Student: The binder covers a patch of strands, loops and helix on a bacterial SnoaL-like domain-containing protein.

The target is: MNTLEIANKLVALCKEGKFDEARVLYAPEAVSVEAGGPPGQSREAVGLAAIQAKGEWWTANHEVHSWQVAGPWPHDDRFIVGFKFDVTMKPTKQRFTMEEMALYTVKDGKIVREEFFYSMGQ

The starting nanobody is: EVQLVESGGGLVQPGRSLTLSCAASGFAVRSYTMGWYRQAPGKQRELVAAIFLGSINYADSVKGRFTISRDNAKNSIYLQMNSLRPEDTALYYCAALWLFTSKDVTYWGQGTQVTVSS

Here is the predicted structure of the unmutated complex.
């Protein structure tokens, strides 16, 4: 699959709420990068197993009420997807809207990198 | 170095008010879930109030009496405690949580004592 075909398949799965199934598009060595995190802690999850574990942790600790998926915006070997989530953070019971952009990099027909971008206030 | 420094605790009579303050350094309070926790003698530490962006949550026992607020310019959070009751007596802690990757409190303050008694 070329970059656009991967991007369209990713968006289709995410629109259906099949975020875990979308990981079939990922290479085993894929890296996920968060926009932020506590000082001194890595923002990277390296490898598909670590990405899956992060997703399982997210689902266990957050309740996703609804979502919207925008895009894709492809260019060469990369594409951007926009996500908007209505979520409750279970530890504090706080409900808010999370909006983020994700930049995906494709190599050899697989996603090898995802980078998230979100604002934590100004 | 990250620090959370609480102040404003004290001894007060039932029905009175106190304002707790927490000054943060080493990180921006606007980027974290900020919270107030309390621990009464012989009890576990419990969440009292939390603030993240425009979202606020309160423990049921303090709803309508306590108000959490944030001042990004002073890098501080506050807890306005009105209509204080003896059961509000506790050591109050400021906390910062990074809930995108961990449910654990990331930073704790040292605590400030609030005692409500006649």
């Amino acid at each position: 699959m070329n970059t656009l075909e991967i991007a369209n398949k990713l968006v289709a799965l995410c629109k259906e709420g099949k975020f875990d199934e979308a990981r079939v598009l990922y290479a085993p060595e894929a890296v996920s990068v968060e926009a932020g995190g506590p000082p001194g802690q890595s923002r990277e999850a390296v490898g598909l197993a670590a990405i899956q574990a992060k997703g399982e942790w997210w689902t266990a600790n957050h309740e996703v009420h609804s979502w919207q998926v925008a895009g894709p915006w492809p260019h060469d070997d990369r594409f951007i997807v926009g996500f908007k989530f209505d979520v409750t953070m279970k530890p504090t019971k706080q409900r808010f809207t999370m909006e983020e952009m994700a930049l995906y990099t494709v190599k050899d027909g697989k996603i090898v990198r995802e980078e998230f971008f979100y604002s934590m206030g100004q | 170095e990250v620090q959370l420094v609480e102040s404003g605790g004290g001894l007060v009579q039932p029905g009175r008010s106190l304002t707790l303050s927490c000054a943060a350094s080493g990180f921006a309070v606007r980027s974290y879930t900020m919270g107030w926790y309390r621990q009464a003698p012989g009890k576990q530490r419990e969440l009292v109030a939390a603030i993240f962006l425009g979202s606020i949550n309160y423990a049921d026992s303090v709803k309508g009496r306590f108000t959490i607020s944030r001042d990004n310019a002073k890098n501080s959070i506050y807890l306005q405690m009105n209509s204080l009751r003896p059961e509000d007596t506790a050591l109050y802690y400021c906390a910062a949580l990074w809930l995108f990757t961990s449910k654990d409190v990331t930073y704790w303050g040292q605590g400030t004592q609030v005692t409500v008694s006649s």

Tutor: The structures, and all verdicts on stronger, weaker or unchanged binding, are computed rather than measured. Numbering runs sequentially along each chain, without an antibody scheme. Each variant mutates the working design, the best binder so far, and is compared with it.

Student: What about Arg30Tyr and Leu99Tyr? Arg30 in CDR1 touches target Gln122; Leu99 in CDR3 meets target Met89, Pro91 and Thr92 and hydrogen-bonds through its backbone to His62.

Tutor: Predicted affinity falls. Tyr30 only grazes the target, and Tyr99 loses His62 and Thr92, so rings may fit poorly at either site.

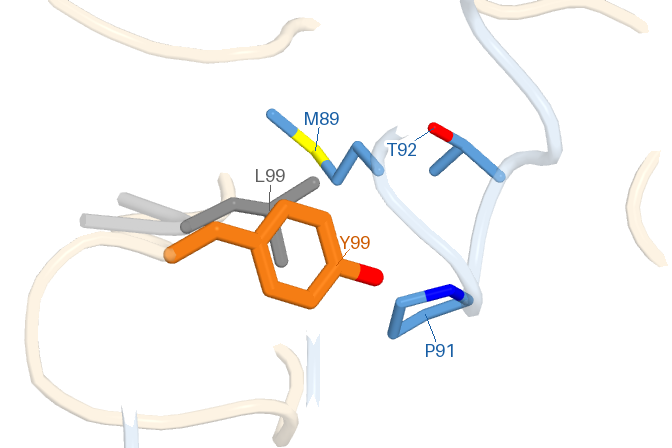
Leu99Tyr near target Met89, Pro91 and Thr92, with the old side chain gray, the new orange and target residues blue. Each close-up shows one of several predicted models, with close polar atoms joined by dashes; only those that persist from model to model count as bonds in the text.

Student: And Leu99Met, Phe100Leu and Thr101Ser in CDR3? Phe100 contacts target Trp58, Phe96, Met98 and Met120; Thr101 meets target Glu34.

Tutor: This scores above the start and becomes the working design. Met99 reaches target Trp57 and Asn61, Leu100 keeps Phe96 and Met120, and Ser101 keeps Glu34. The slimmer loop may settle better, though no single mutation can be credited.

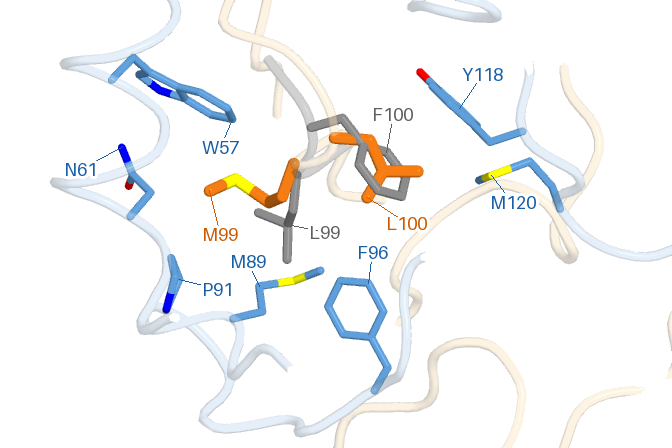
Leu99Met and Phe100Leu near target Trp57, Met89, Phe96 and Met120.

Student: Thr33Ser with Ser102Ala? Thr33 in CDR1 lies against target Met89 and Thr92, Ser102 against the target helix at Lys54 and Trp57.

Tutor: A large predicted loss. Ser33 trades Thr92 for a hydrogen bond to target Gln94, binder Ala50 loses its own bond there, and Ala102 loses Lys54. Threonine's methyl may matter for packing.

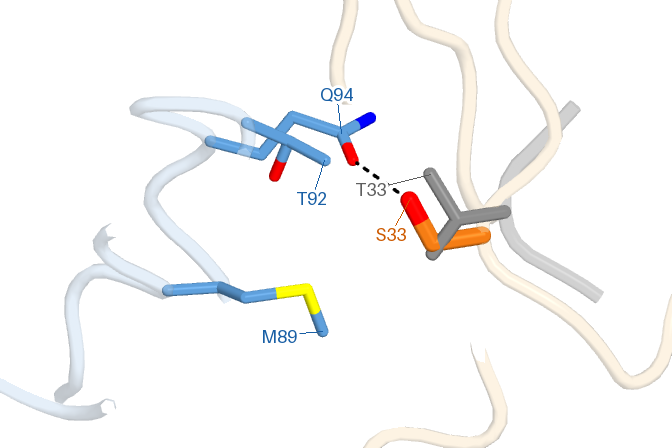
Thr33Ser near target Met89, Thr92 and Gln94.

Student: Ser31Thr, Met99Val and Ser102Gly? Ser31 grazes target Met120, while Met99 spans target Trp57, Asn61, Met89 and Pro91.

Tutor: Predicted affinity falls sharply. Thr31 meets Met120, but Val99 keeps only Met89 of those four, and Gly102 nearly leaves the helix. Shorter side chains probably leave gaps.

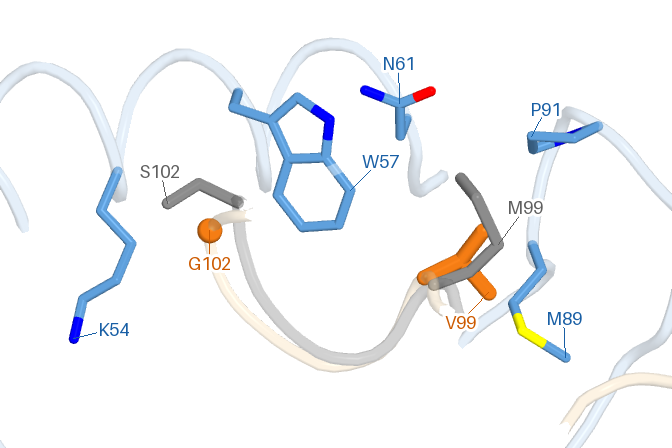
Met99Val and Ser102Gly near target Lys54, Trp57 and Met89.

Student: What of Arg30Ile and Ser102Gly, where arginine touches target Gln122 and serine the helix?

Tutor: It is a poorer predicted binder. Ile30 shifts to target Gly121, and Gly102 again has little contact, perhaps because this spot needs a side chain.

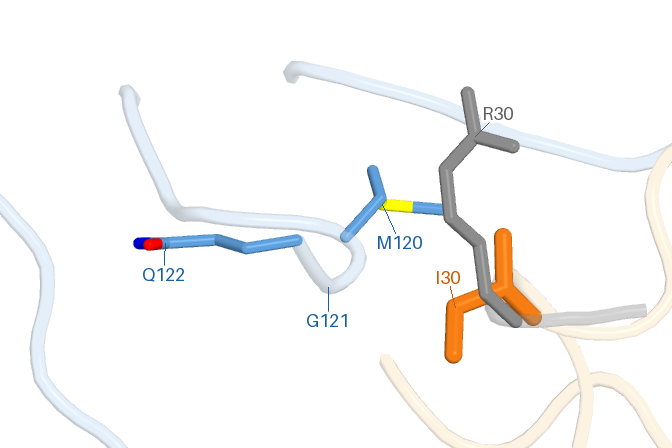
Arg30Ile near target Gly121 and Gln122.

Student: Trp98Asp and Ser101Arg? Trp98 covers the target's Gly36, Gly37 and Pro38 loop, and Ser101 meets target Glu34.

Tutor: That scores far below the working design. Asp98 keeps only Pro38; Arg101 leaves Glu34 for the glycines and target Tyr118. Glycines expose flat backbone, which likely suits a broad ring.

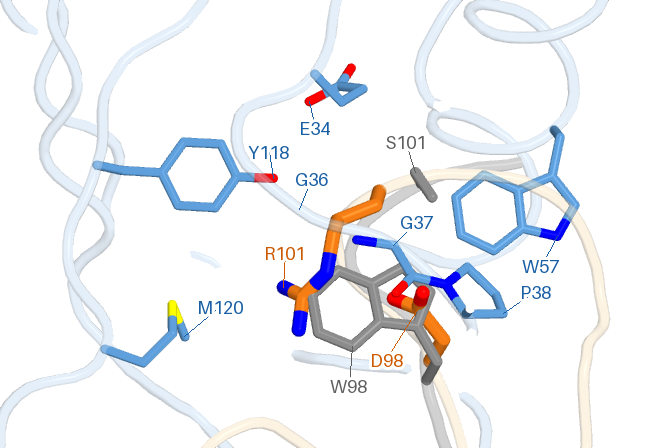
Trp98Asp and Ser101Arg near target Glu34, Gly37 and Pro38.

Student: In CDR2, Leu53Trp and Asn57Tyr? Leu53 skims target Met120, and Asn57 hydrogen-bonds to the target backbone at Thr92.

Tutor: A predicted loss. Trp53 lies along target Ser119 to Gly121 and gains a hydrogen bond, but Tyr57 exchanges its bond for contact with target Lys93, which may cost more.

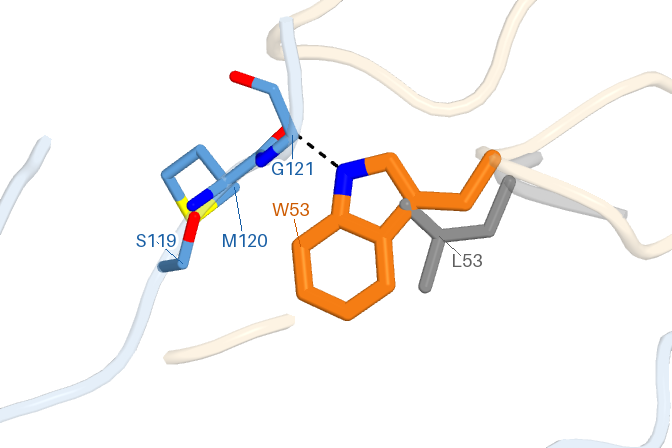
Leu53Trp near target Ser119, Met120 and Gly121.

Student: How about Leu53Arg at that loosely engaged position, with Ser102Ala against the helix?

Tutor: Predicted affinity rises, and both are kept. Arg53 bonds to the target backbone at Ser119, as binder Ser31 now does at Met120. Ala102 retains Lys54 and Trp57, though binder Met99 loses Trp57 and Asn61. Anchoring the target's tail plausibly helps, and the earlier loss with alanine now points toward Thr33Ser.

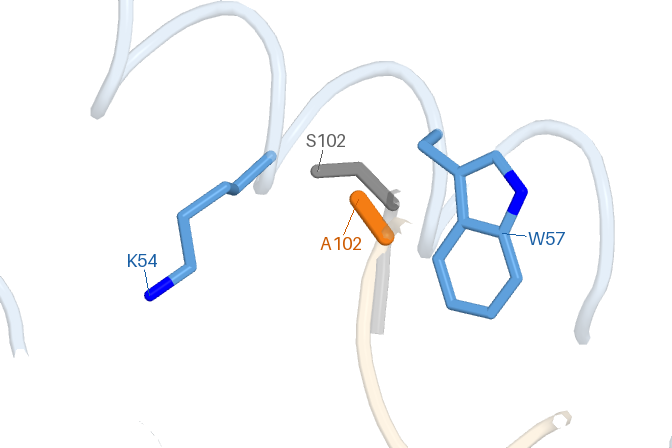
Ser102Ala near target Lys54 and Trp57.

Student: Lys103Ser and Val105Thr? Both old residues touch target Pro38, and lysine bonds to the backbone of target Ser42.

Tutor: A predicted gain, so both carry forward. Ser103 keeps Pro38 and bonds through its backbone to target Trp57; Thr105 has no stable contact. Binder Ser101 and Ala102 gain hydrogen bonds to target Gly36 and Gln41, respectively, suggesting a better-seated loop.

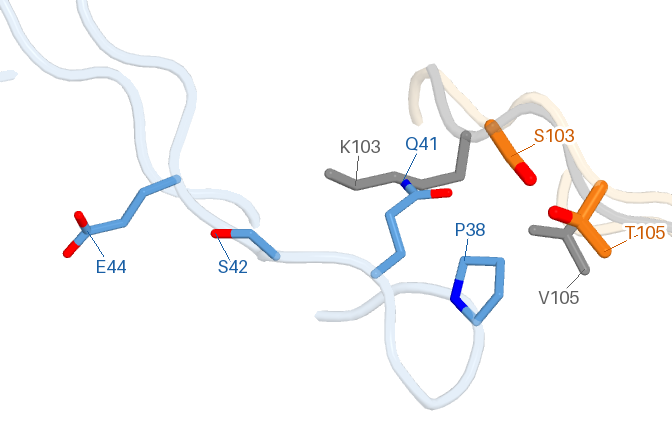
Lys103Ser and Val105Thr near target Pro38, Gln41 and Ser42.

Student: What if Ser101Thr and Ala102Ser replace the residues making those bonds?

Tutor: The variant is a much poorer predicted binder. Packing persists, but both bonds vanish. Even small additions may displace the loop.

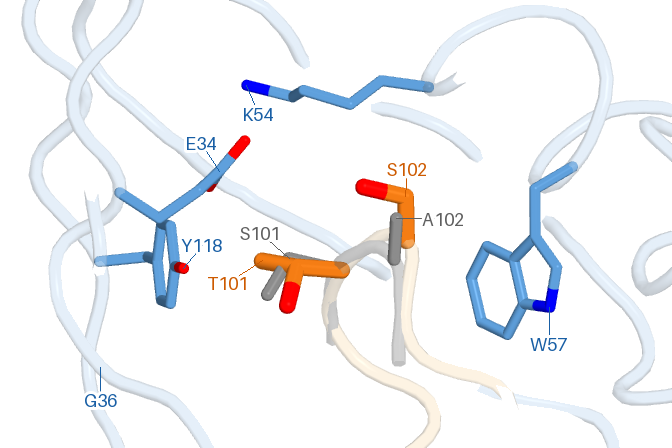
Ser101Thr and Ala102Ser near target Glu34, Gly36 and Trp57.

Student: Phe27Tyr and Thr33Asn? Phe27 brushes target Pro39; Thr33 rests on target Met89 and Thr92.

Tutor: It scores far below the working design. The binder cannot be placed reliably, so contacts offer no explanation.

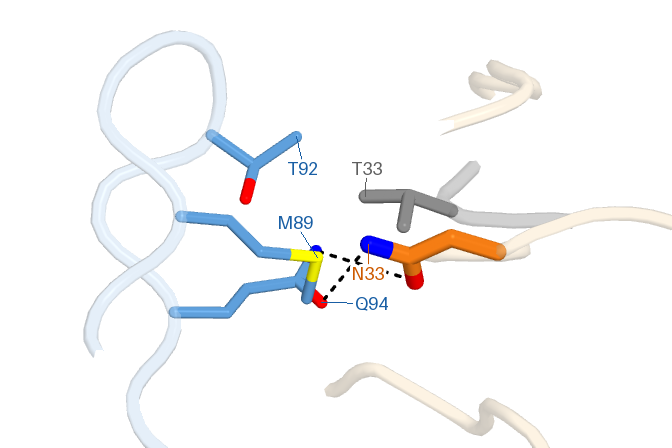
Thr33Asn near target Met89, Thr92 and Gln94.

Student: Tyr32Thr and Ser101Leu? Tyr32 skims the target's glycine loop, and Ser101 holds target Glu34 and Gly36.

Tutor: Predicted affinity drops steeply. Thr32 has no lasting contact, and Leu101 touches the glycines without the hydrogen bond. Binder Ser31 also loses its bond, so both CDRs may be disturbed.

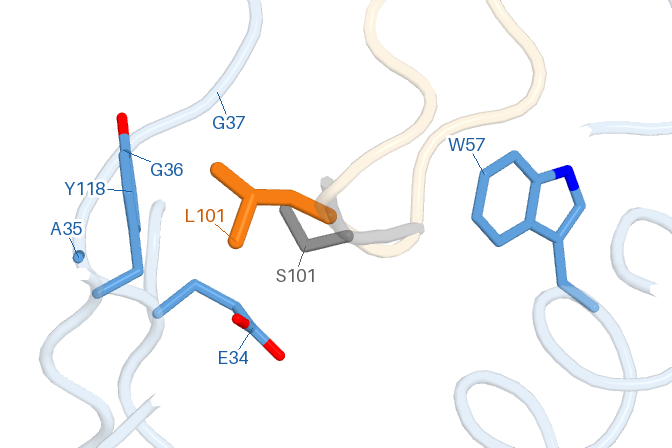
Ser101Leu near target Glu34, Gly36 and Gly37.

Student: Thr33Val and Met99Leu, where both old residues touch target Met89?

Tutor: Predicted affinity is about level, and the working design stays. Val33 keeps target Met89 and Thr92; Leu99 keeps methionine's partners and adds target Trp57. Shape seems more important than the hydroxyl at binder position 33.

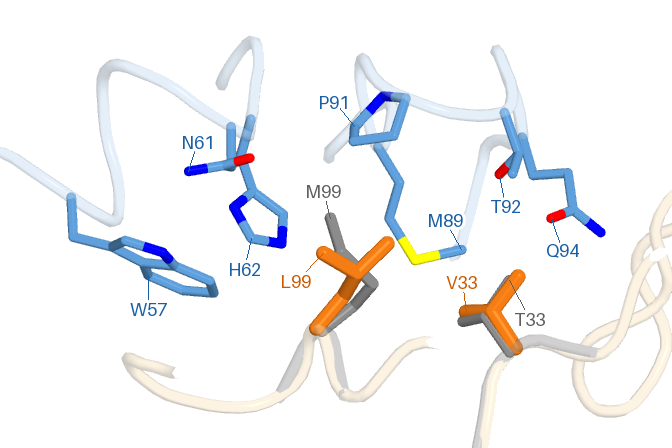
Thr33Val and Met99Leu near target Trp57, Met89, Pro91 and Thr92.

Student: Ser31Glu and Ala50Gln? Ser31 bonds to target Met120; Ala50 touches target Thr92 and bonds through its backbone to Gln94.

Tutor: The predicted loss is large. Both retain packing but lose their hydrogen bonds, possibly because longer side chains crowd these sites.

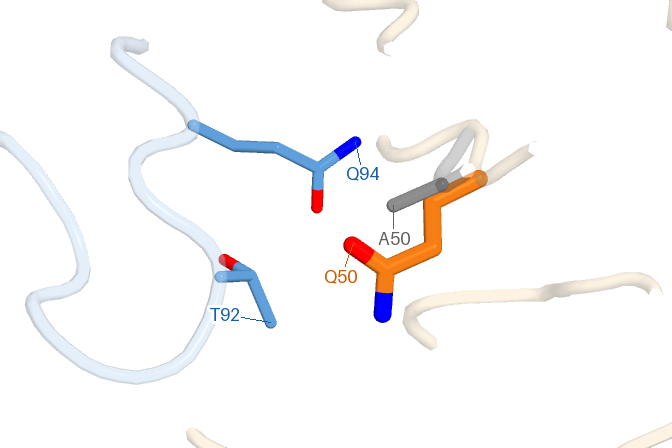
Ala50Gln near target Thr92 and Gln94.

Student: Arg53Ile and Leu100Val? Arg53 bonds to target Ser119, and Leu100 nestles among target Phe96, Met98, Tyr118 and Met120.

Tutor: A much poorer predicted binder results. Ile53 touches Met120 but cannot make arginine's bond, and Val100 loses Phe96, probably lacking the reach.

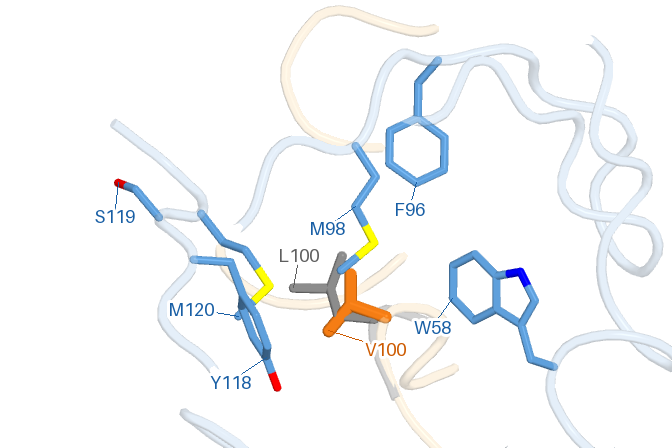
Leu100Val near target Phe96, Met98, Tyr118 and Met120.

Student: Ser31Thr, Thr33Val and Met99Val? The old residues' target partners include Met120, Thr92 and Pro91, respectively.

Tutor: Predicted affinity falls a long way. Thr31 loses its hydrogen bond, and Val99 swaps Pro91 for target Phe96. Val33 keeps its contacts and was tolerated before, making the other two likelier causes.

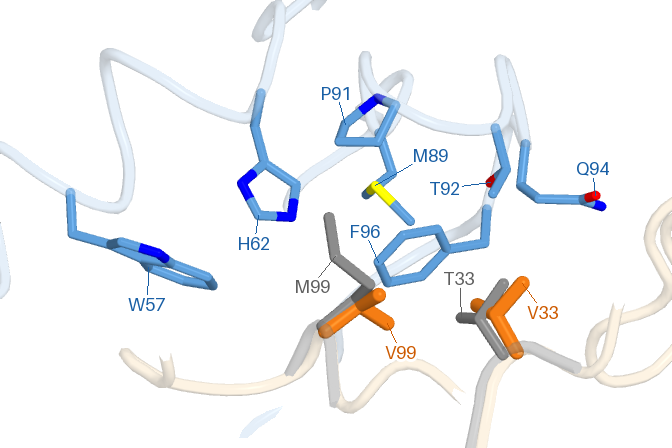
Thr33Val and Met99Val near target Met89, Pro91 and Phe96.

Student: Met99Leu, Ser101Thr and Ser103Lys? Methionine touches target Met89 and Pro91; the serines bond to target Gly36 and Trp57.

Tutor: This scores far below the working design. Leu99 preserves methionine's contacts, but both serines' bonds disappear, which probably explains it.

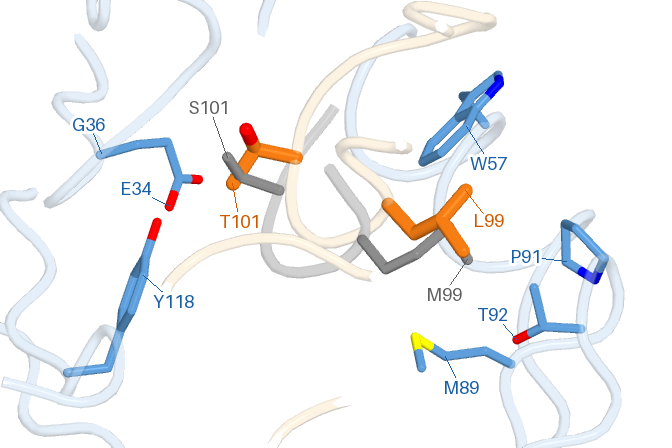
Met99Leu and Ser101Thr near target Glu34, Gly36, Met89 and Pro91.

Student: Ser103Arg and Asp104Glu? Ser103 holds target Pro38 and Trp57, while Asp104 hardly reaches target Gln41.

Tutor: A heavy predicted loss. Glu104 meets Trp57, but Arg103 makes little contact and binder Ala102 loses Gln41 and Trp57. Longer side chains may unseat the turn.

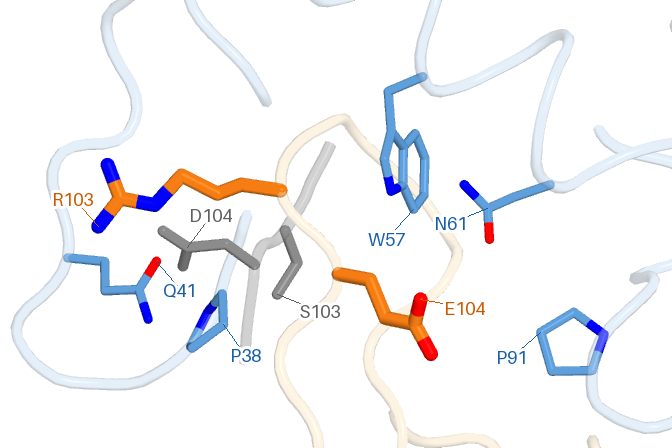
Ser103Arg and Asp104Glu near target Pro38, Gln41 and Trp57.

Student: Trp98Ser and Ser101Tyr? Both old residues engage the target's glycine loop, and tryptophan also meets target Met120.

Tutor: Predicted affinity falls greatly. Ser98 nearly loses contact. Tyr101 takes over tryptophan's partners and bonds to the backbone of target Gly37, but binder Ala102 loses its bond. A relocated ring apparently cannot substitute.

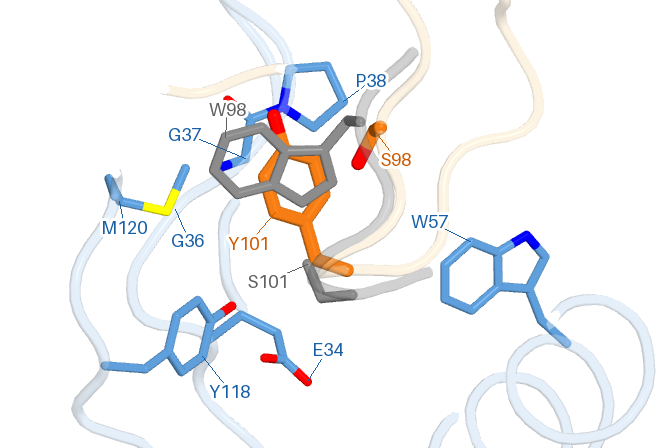
Trp98Ser and Ser101Tyr near target Gly36, Gly37, Pro38 and Met120.

Student: Which design comes out best?

Tutor: The one carrying Leu53Arg, Leu99Met, Phe100Leu, Thr101Ser, Ser102Ala, Lys103Ser and Val105Thr. It is a far better predicted binder than the start, with a confidently modelled interface.

Its sequence is: EVQLVESGGGLVQPGRSLTLSCAASGFAVRSYTMGWYRQAPGKQRELVAAIFRGSINYADSVKGRFTISRDNAKNSIYLQMNSLRPEDTALYYCAALWMLSASDTTYWGQGTQVTVSS

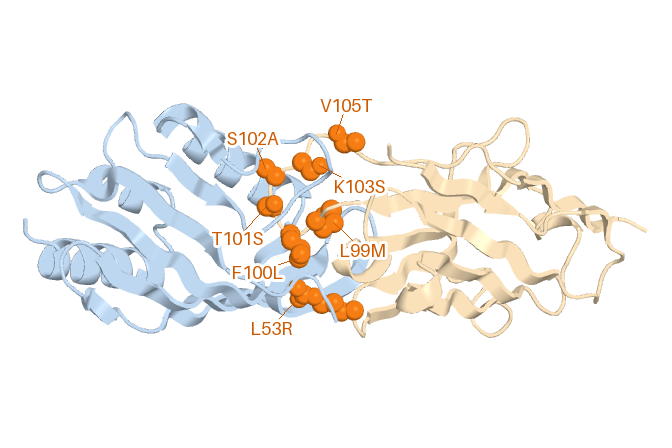
The final complex, with the target pale blue, the binder pale orange and side chains changed from the start as orange spheres.

Student: What does this target want from a binder?

Tutor: Mutations came in groups, so individual preferences are inferred. The predictions favor a hydrophobic CDR3 core: tryptophan at 98 over the target's glycine loop, methionine or leucine at 99 against target Met89 and Pro91, and leucine at 100 reaching target Phe96. Small residues follow, binder Ser101, Ala102 and Ser103, making hydrogen bonds that involve backbone.

Elsewhere on the binder, they favor Ser31 and Arg53 bonding to the target's tail, threonine or valine at 33, and Ala50 and Asn57 beside target Thr92 and Gln94. They disfavor removing the ring at 98, valine at 99 or 100, glycine at 102, and added bulk at 31, 50 or 101 to 103, especially where it costs a hydrogen bond.